Student: The target is bacterial diaminopimelate epimerase: MIRVETLAGIMTPAIGEKEISVDMGVPVLSGPEIPVKMEGTIISKPIRLDSNDLLITCVSMGNPHCVIKVQDVDAFTVEKIGPQIESHPFFPRRTNVEFIQILNDHEIKMRVWERGVGETLSCGTGACASAVASALNHWTGRSVLVHLKGGDLKVLWDEKDRVTLTGPAQEVFSGEIEI

The starting minibinder is: SLRFRIFEAPLLPDEDGLPKAFAFLEFENKKGEQRRIVVPARRLPAPGTFEVELEGEAQTLSRPPN

Modelled complex:
């Protein structure tokens, strides 16, 4: 697994709330580099499944993601569609599959079928891929609040094409040692 | 001395499904300068124990007694 991570800590102690921001790197959009067996950038392209066609947008955040806009993410049959896409021949290394509902130009809801795992409550690279996909399709701007079953993450895809993922952080203990 | 605060990000799971961890470190470096940095903290098997890299060396950070 190729992973790009830069540590960035943002402490906002007002009212005792804390967030941590992580530099997730630059998304990879070229099909062969993700990898996807399709040339160019994959933005709202058709994929044929057993009983229907869907539109996919593919993004790598160091791991492959396939993002699909749906009308109502809570009603969607993730357990039926997720496995079909994860192992679809388009994806030589399989893929994570995100199902998103666009709420407005800066908010989305997301459910995820993770590669090799199945549906999970939270996926940080999935939230990043979903925000990038939403911006590529002009469904949202580049600053997106992503609502997951496990909670909320904020994603910024900036003018330098870097993705910053921000979520809550909790202090669990502190101490002092001699060095 | 090294003062530390361990933070967890519950929505950003690591490879084992546990919250990613970070350490806010305050220390005096080898040049006598006070430094404040945030680094990844690797969870160790012993409960309440994390490892960080500081100036090229591993440091073990543990929950204080009581």
């Amino acid at each position: 697994m190729i992973r790009v991570e830069t540590l960035a800590g943002i402490m906002t102690p007002a009212i005792g709330e804390k967030e941590i921001s992580v530099d997730m790197g630059v998304p990879v959009l070229s099909g062969p580099e993700i990898p996807v067996k399709m040339e160019g950038t994959i933005i709202s392209k058709p994929i044929r499944l057993d009983s229907n066609d869907l539109l996919i947008t593919c993004v790598s955040m160091g791991n492959p993601h396939c993002v699909i806009k749906v009308q109502d993410v809570d009603a969607f049959t993730v357990e039926k569609i997720g496995p079909q896409i994860e192992s679809h021949p388009f994806f030589p290394r399989r893929t994570n599959v995100e199902f998103i509902q666009i709420l407005n130009d800066h908010e989305i809801k997301m459910r995820v079928w993770e590669r090799g795992v199945g549906e999970t409550l939270s996926c940080g690279t999935g939230a990043c891929a979903s925000a990038v996909a939403s911006a590529l399709n002009h469904w949202t701007g580049r600053s997106v609040l992503v609502h997951l079953k496990g909670g909320d993450l904020k994603v910024l895809w900036d003018e330098k094409d870097r993705v910053t993922l921000t979520g809550p952080a909790q202090e669990v203990f502190s101490g002092e040692i001699e060095i | 001395s090294l003062r530390f605060r361990i933070f967890e990000a519950p929505l950003l799971p690591d490879e084992d499904g546990l919250p990613k961890a970070f350490a806010f470190l305050e220390f005096e470096n080898k040049k006598g300068e006070q430094r404040r940095i945030v680094v990844p903290a690797r969870r160790l098997p012993a409960p309440g124990t994390f490892e960080v890299e500081l100036e090229g060396e591993a440091q073990t950070l543990s929950r204080p007694p009581n």

Tutor: All structures and binding effects here are computed predictions, not laboratory measurements.

Student: Could E8V/L61Q/R63A cost the binder some of its grip?

Tutor: Yes, the predicted grip loosens greatly, so the starting design stays. There, binder E8 pairs backbones with target Q170, L61 rests against target I177, and R63 touches target F173 and hydrogen-bonds to V172's backbone. The mutant cannot be placed reliably, so its contacts offer no explanation.

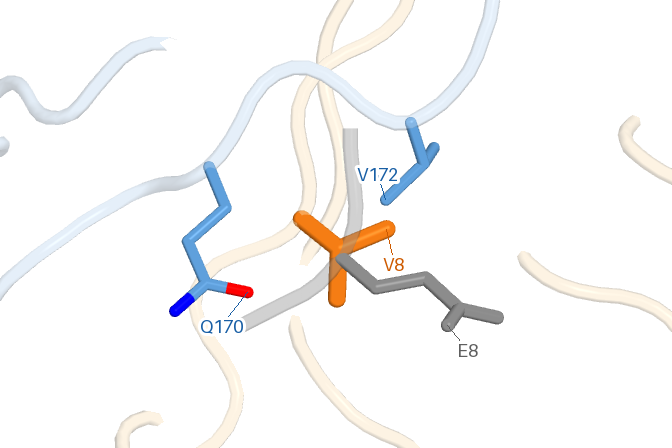
E8V beside target Q170 and V172, with the old side chain gray, the new one orange and target residues blue. These views use one predicted model apiece and draw its polar contacts as dashes; some don't hold up in repeat predictions, and the text doesn't count them.

Student: Does E8I/F24E/Q59Y strengthen or weaken the complex?

Tutor: It is predicted to strengthen it, becoming the best design so far. Binder I8 keeps the contacts with target Q170 and V172, while position 24 stays off the interface. Y59 lies against target I177 and I179, which glutamine only grazed. Covering those hydrophobic residues may help, though no replacement is isolated.

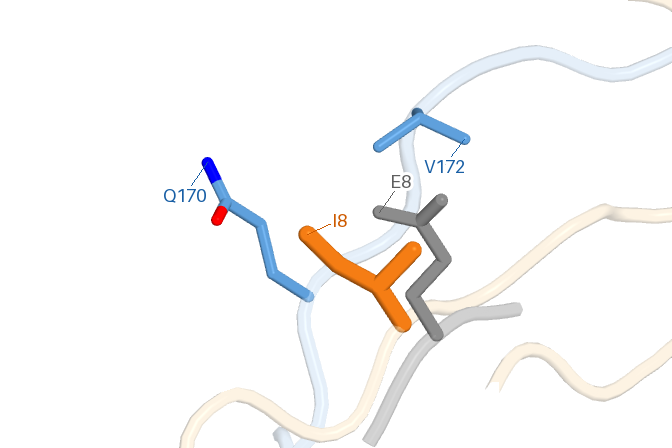
E8I beside target Q170 and V172.

Student: Is F22Y/E24M/L54N worth making?

Tutor: Not for binding; little change is expected, and it is set aside. Binder Y22 touches target I20, where phenylalanine also reached V22. Binder positions 24 and 54 make no lasting target contact either way.

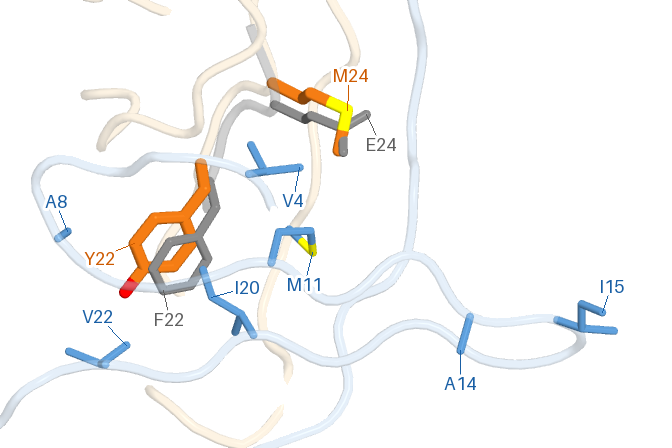
F22Y/E24M with target residues including M11, I20 and V22.

Student: True or false: L12I would outperform the best design so far.

Tutor: True, by prediction, and it is carried forward. This binder loop residue trades target L153 for V22 while keeping L165, and binder L11 loses its backbone hydrogen bond to target S122. Both side chains are hydrophobic and equal in size, so isoleucine's shape presumably fits better.

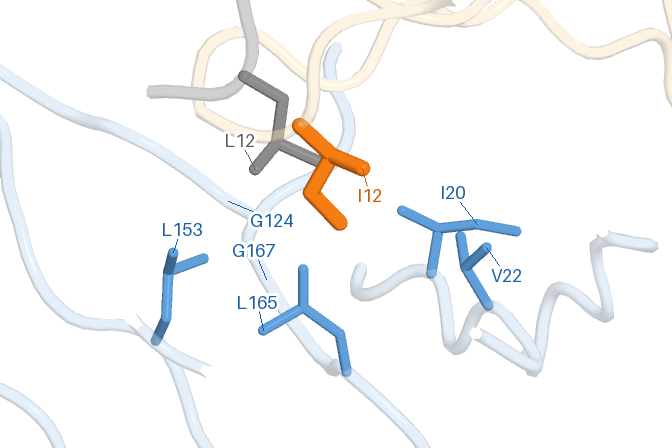
L12I among target V22, L153 and L165.

Student: Could F7Y/G48D/S62A loosen the grip?

Tutor: No, the modelled grip stays about the same, so the mutant is not kept. Binder Y7 adds a hydrogen bond to target K18, D48 settles against target F173, and position 62 still just brushes that ring. Extra contacts need not bring a gain.

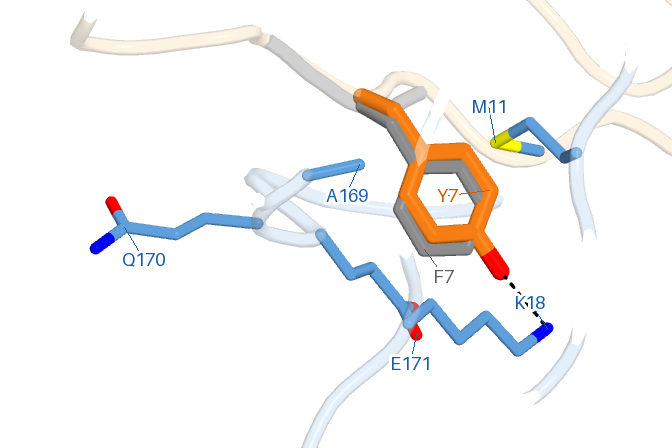
F7Y with target M11, K18, A169, Q170 and E171.

Student: Does I12L/F22M/Y59Q make the complex stronger or weaker?

Tutor: Weaker, in the prediction. Binder Q59 nearly loses target I177 and I179, L12 exchanges target V22 for I20 and G167, and M22 retains target I20. Undoing the helpful L12I probably contributes, as may losing the tyrosine ring.

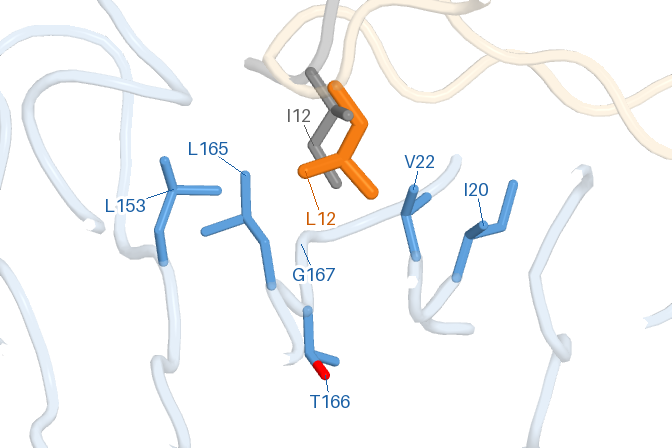
I12L near target I20, V22, L165 and G167.

Student: What about F7Y alone? Is it worth it?

Tutor: Not for binding; the prediction is about level, and the best design so far stands. The new hydroxyl bonds to target K18, but the ring leaves target M11 and A169, and binder R5 loses its salt bridge to target E171. These changes may cancel.

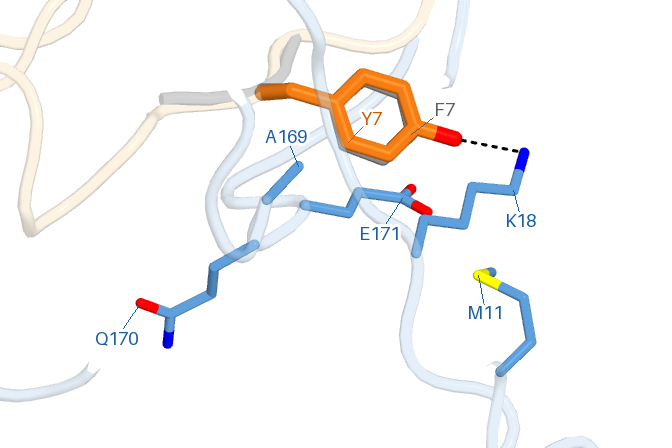
F7Y beside target M11, K18 and A169 through E171.

Student: True or false: L2F/F22D/F27I would beat the best design so far.

Tutor: False, it is expected to underperform. Binder F2 keeps leucine's contacts with target I177 and I179, while position 27 loses a faint touch on the latter. D22 puts a charge against hydrophobic target I20, a plausible cost because carboxylates prefer water.

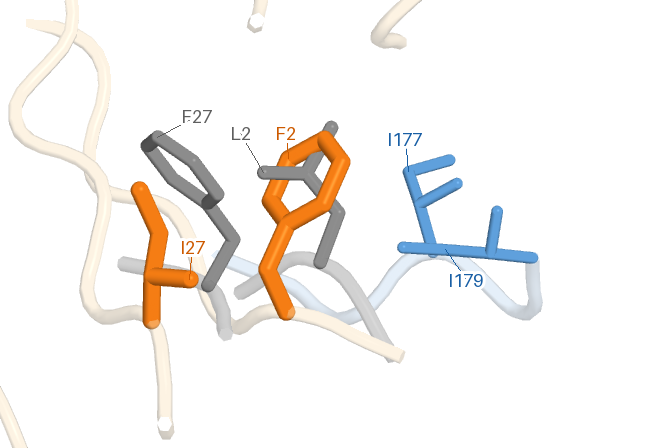
L2F/F27I beside target I177 and I179.

Student: Could F7Y/P13R/G48D cost some grip?

Tutor: No, the predicted grip tightens, and this becomes the best design so far. Binder Y7 bonds to target K18, and D48 meets target F173. Where proline only skimmed target G124, R13 forms a salt bridge with target E114 and hydrogen bonds with S122. Since the other replacements appeared in mutants that tied, P13R is the likeliest contributor, though it is not tested alone.

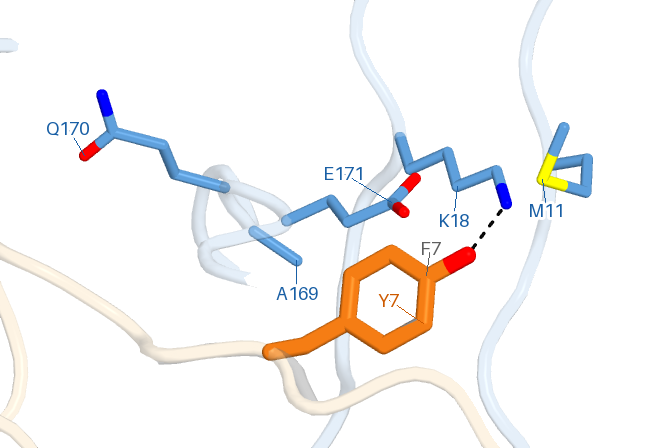
F7Y amid target M11, K18, A169, Q170 and E171.

Student: Does R3K/I12V/F22L strengthen or weaken binding?

Tutor: It sharply weakens predicted binding. Binder K3 and L22 still touch target E176 and I20 respectively, but V12 leaves target L153 and L165 for V22. Binder R13 also loses its bonds to target E114 and the S122 backbone, so the smaller valine may let the loop shift.

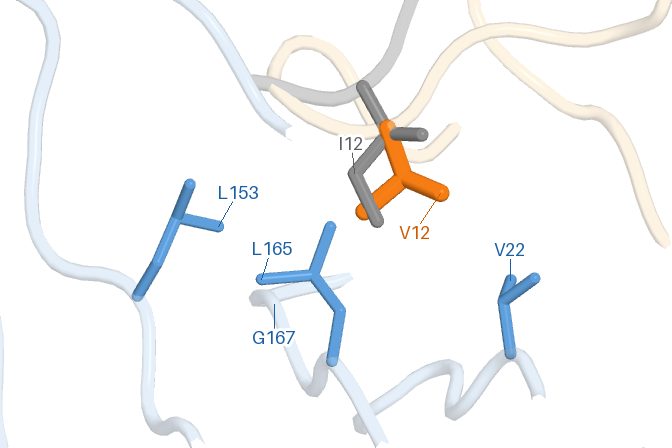
I12V among target V22, L153, L165 and G167.

Student: Would I6Y/A9L/L61V be worthwhile?

Tutor: Probably not; binding is predicted to fall. Binder Y6 keeps the backbone pairing with target V172 and F173, V61 still meets target I177, and L9 reaches target I20 and A169 where alanine made little contact. The contacts don't explain the decline.

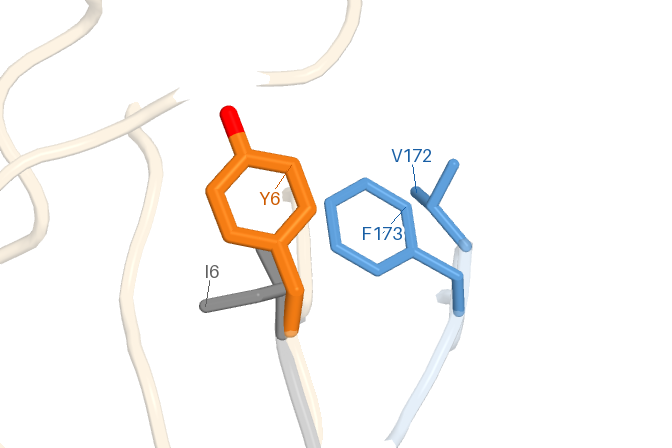
I6Y beside target V172 and F173.

Student: True or false: F50Y/R63M/P64S would outdo the best design so far.

Tutor: False, its computed binding is weaker. Binder Y50 and M63 remain against target F173, but methionine cannot supply arginine's hydrogen bond to the target V172 backbone. S64 also gives up proline's contact with target S174. Either loss could matter.

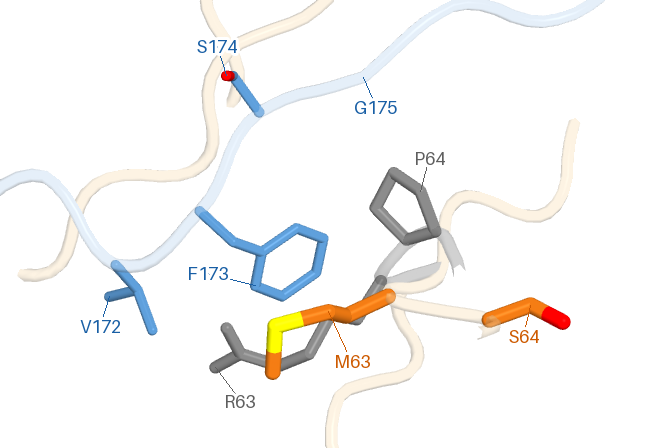
R63M/P64S along target V172 through G175.

Student: Might S1K/Y7L/A58V loosen the binder's hold?

Tutor: Yes, the modelled hold loosens. Binder K1 gains salt bridges with target E176 and E178, and position 58 stays clear of the target. L7 keeps only target E171, losing K18, A169 and Q170. Charge pairs at a chain end may not repay the loss of a broad ring.

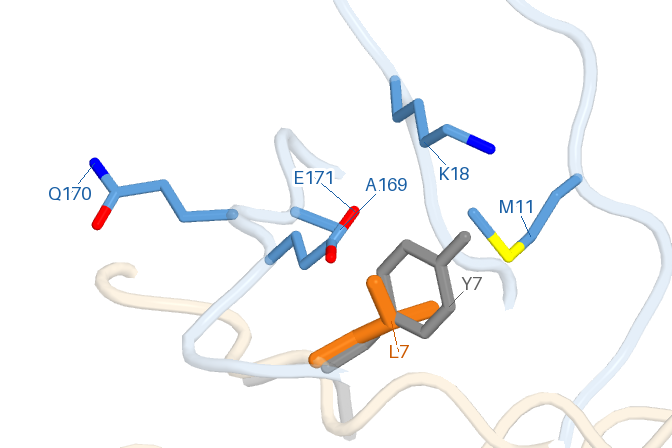
Y7L with target K18, A169, Q170 and E171.

Student: Is the complex stronger or weaker with A9M/R13G/F22K?

Tutor: It is predicted to be weaker. Binder M9 nestles against target I20, V22 and G167, but G13 loses the bonds to target E114 and S122, and K22 sets a charge beside target I20. Those costs plausibly outweigh the added packing.

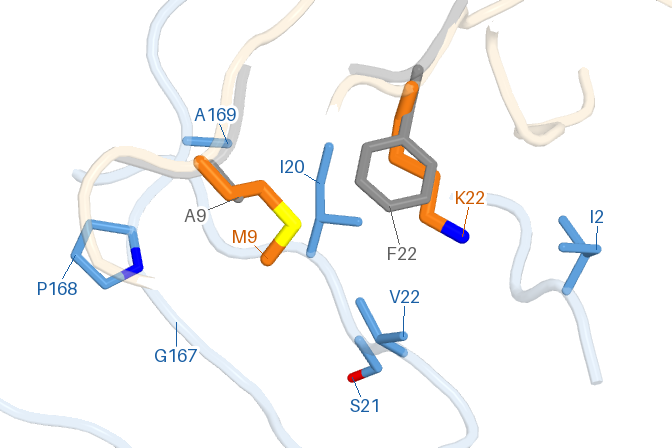
A9M/F22K near target I20, V22 and G167.

Student: I'm thinking about L2I/Y7K/A9I. Worth it?

Tutor: Probably not; a large drop in binding is predicted. Binder I2 preserves leucine's contacts, and I9 meets target I20 and G167. K7 loses the hydrogen bond to target K18 and may repel that lysine. Binder R13's salt bridge to target E114 disappears too.

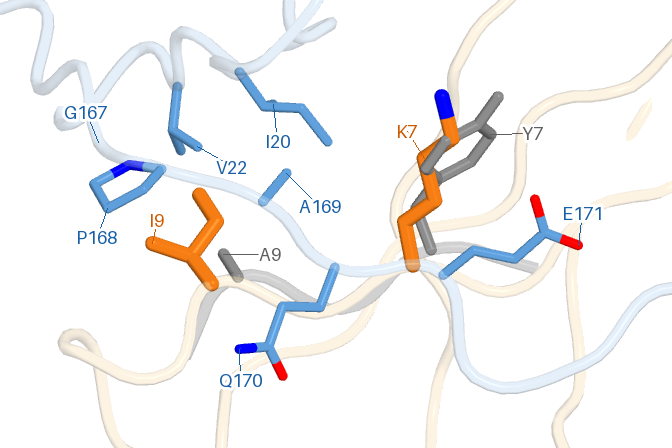
Y7K/A9I beside target I20, G167, Q170 and E171.

Student: True or false: F4L/F27Y/P64H would bind better than the best design so far.

Tutor: False, it is expected to fall far short. Binder L4 keeps its backbone bond to target G175 and reaches I177, but loses target F173, S174 and E176. H64 lets go of target S174, while position 27 still grazes target I179. Losing the ring's coverage may be part of the cost.

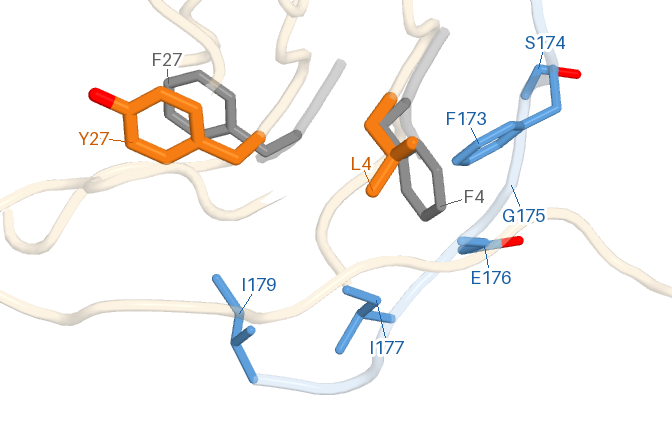
F4L/F27Y along target F173 through I177, and I179.

Student: Could R3L/F4V/L11V cost the binder grip?

Tutor: Yes, the predicted grip slackens. Binder L3 still touches target E176, and V11 keeps most contacts while adding a backbone hydrogen bond to target S122. However, V4 retains only its backbone bond to target G175, and binder R13 parts from target E114. Both losses may contribute.

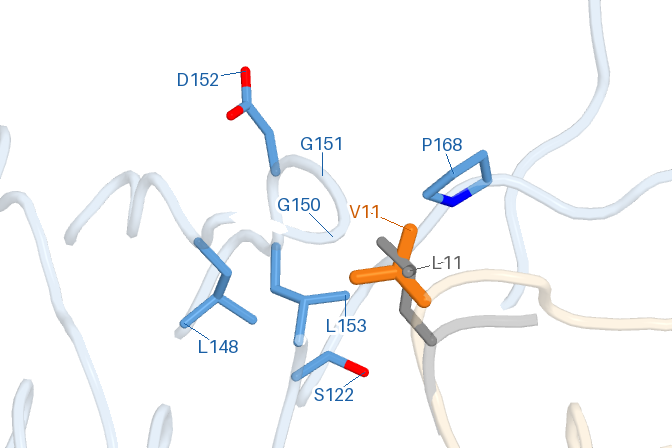
L11V among target S122, G150, G151, L153 and P168.

Student: Which design is best overall?

Tutor: The one carrying F7Y/E8I/L12I/P13R/F24E/G48D/Q59Y. It is predicted to bind far better than the start, with a confidently modelled interface: SLRFRIYIAPLIRDEDGLPKAFAELEFENKKGEQRRIVVPARRLPAPDTFEVELEGEAYTLSRPPN

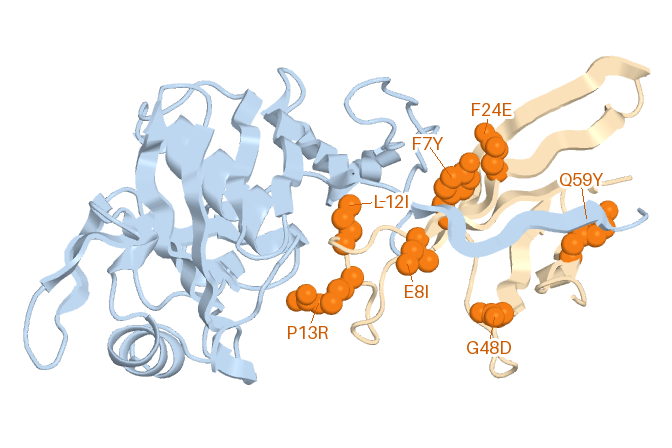
The final complex, with the target pale blue, the binder pale orange and side chains that differ from the start as orange spheres.

Student: What does this target want from a binder?

Tutor: The predictions favor a strand whose positions 2, 4, 6 and 8 pair backbones with the target between Q170 and I177. Along it, they favor aromatic rings at 4, against target F173 through E176, and at 7, beside target K18. In the following binder loop, they favor hydrophobic L11 and I12 near target L153, and arginine at 13 reaching target E114 and S122.

Around these, the favored design keeps F22 on target I20, Y59 and L61 on target I177, R63 bonded to target V172, and P64 on target S174. The predictions discourage shrinking binder residues 4 or 12, removing the ring at 7, charging 22, or giving up the arginines at 13 and 63. Only L12I shows a predicted gain by itself, so the other preferences are inferred from combined replacements.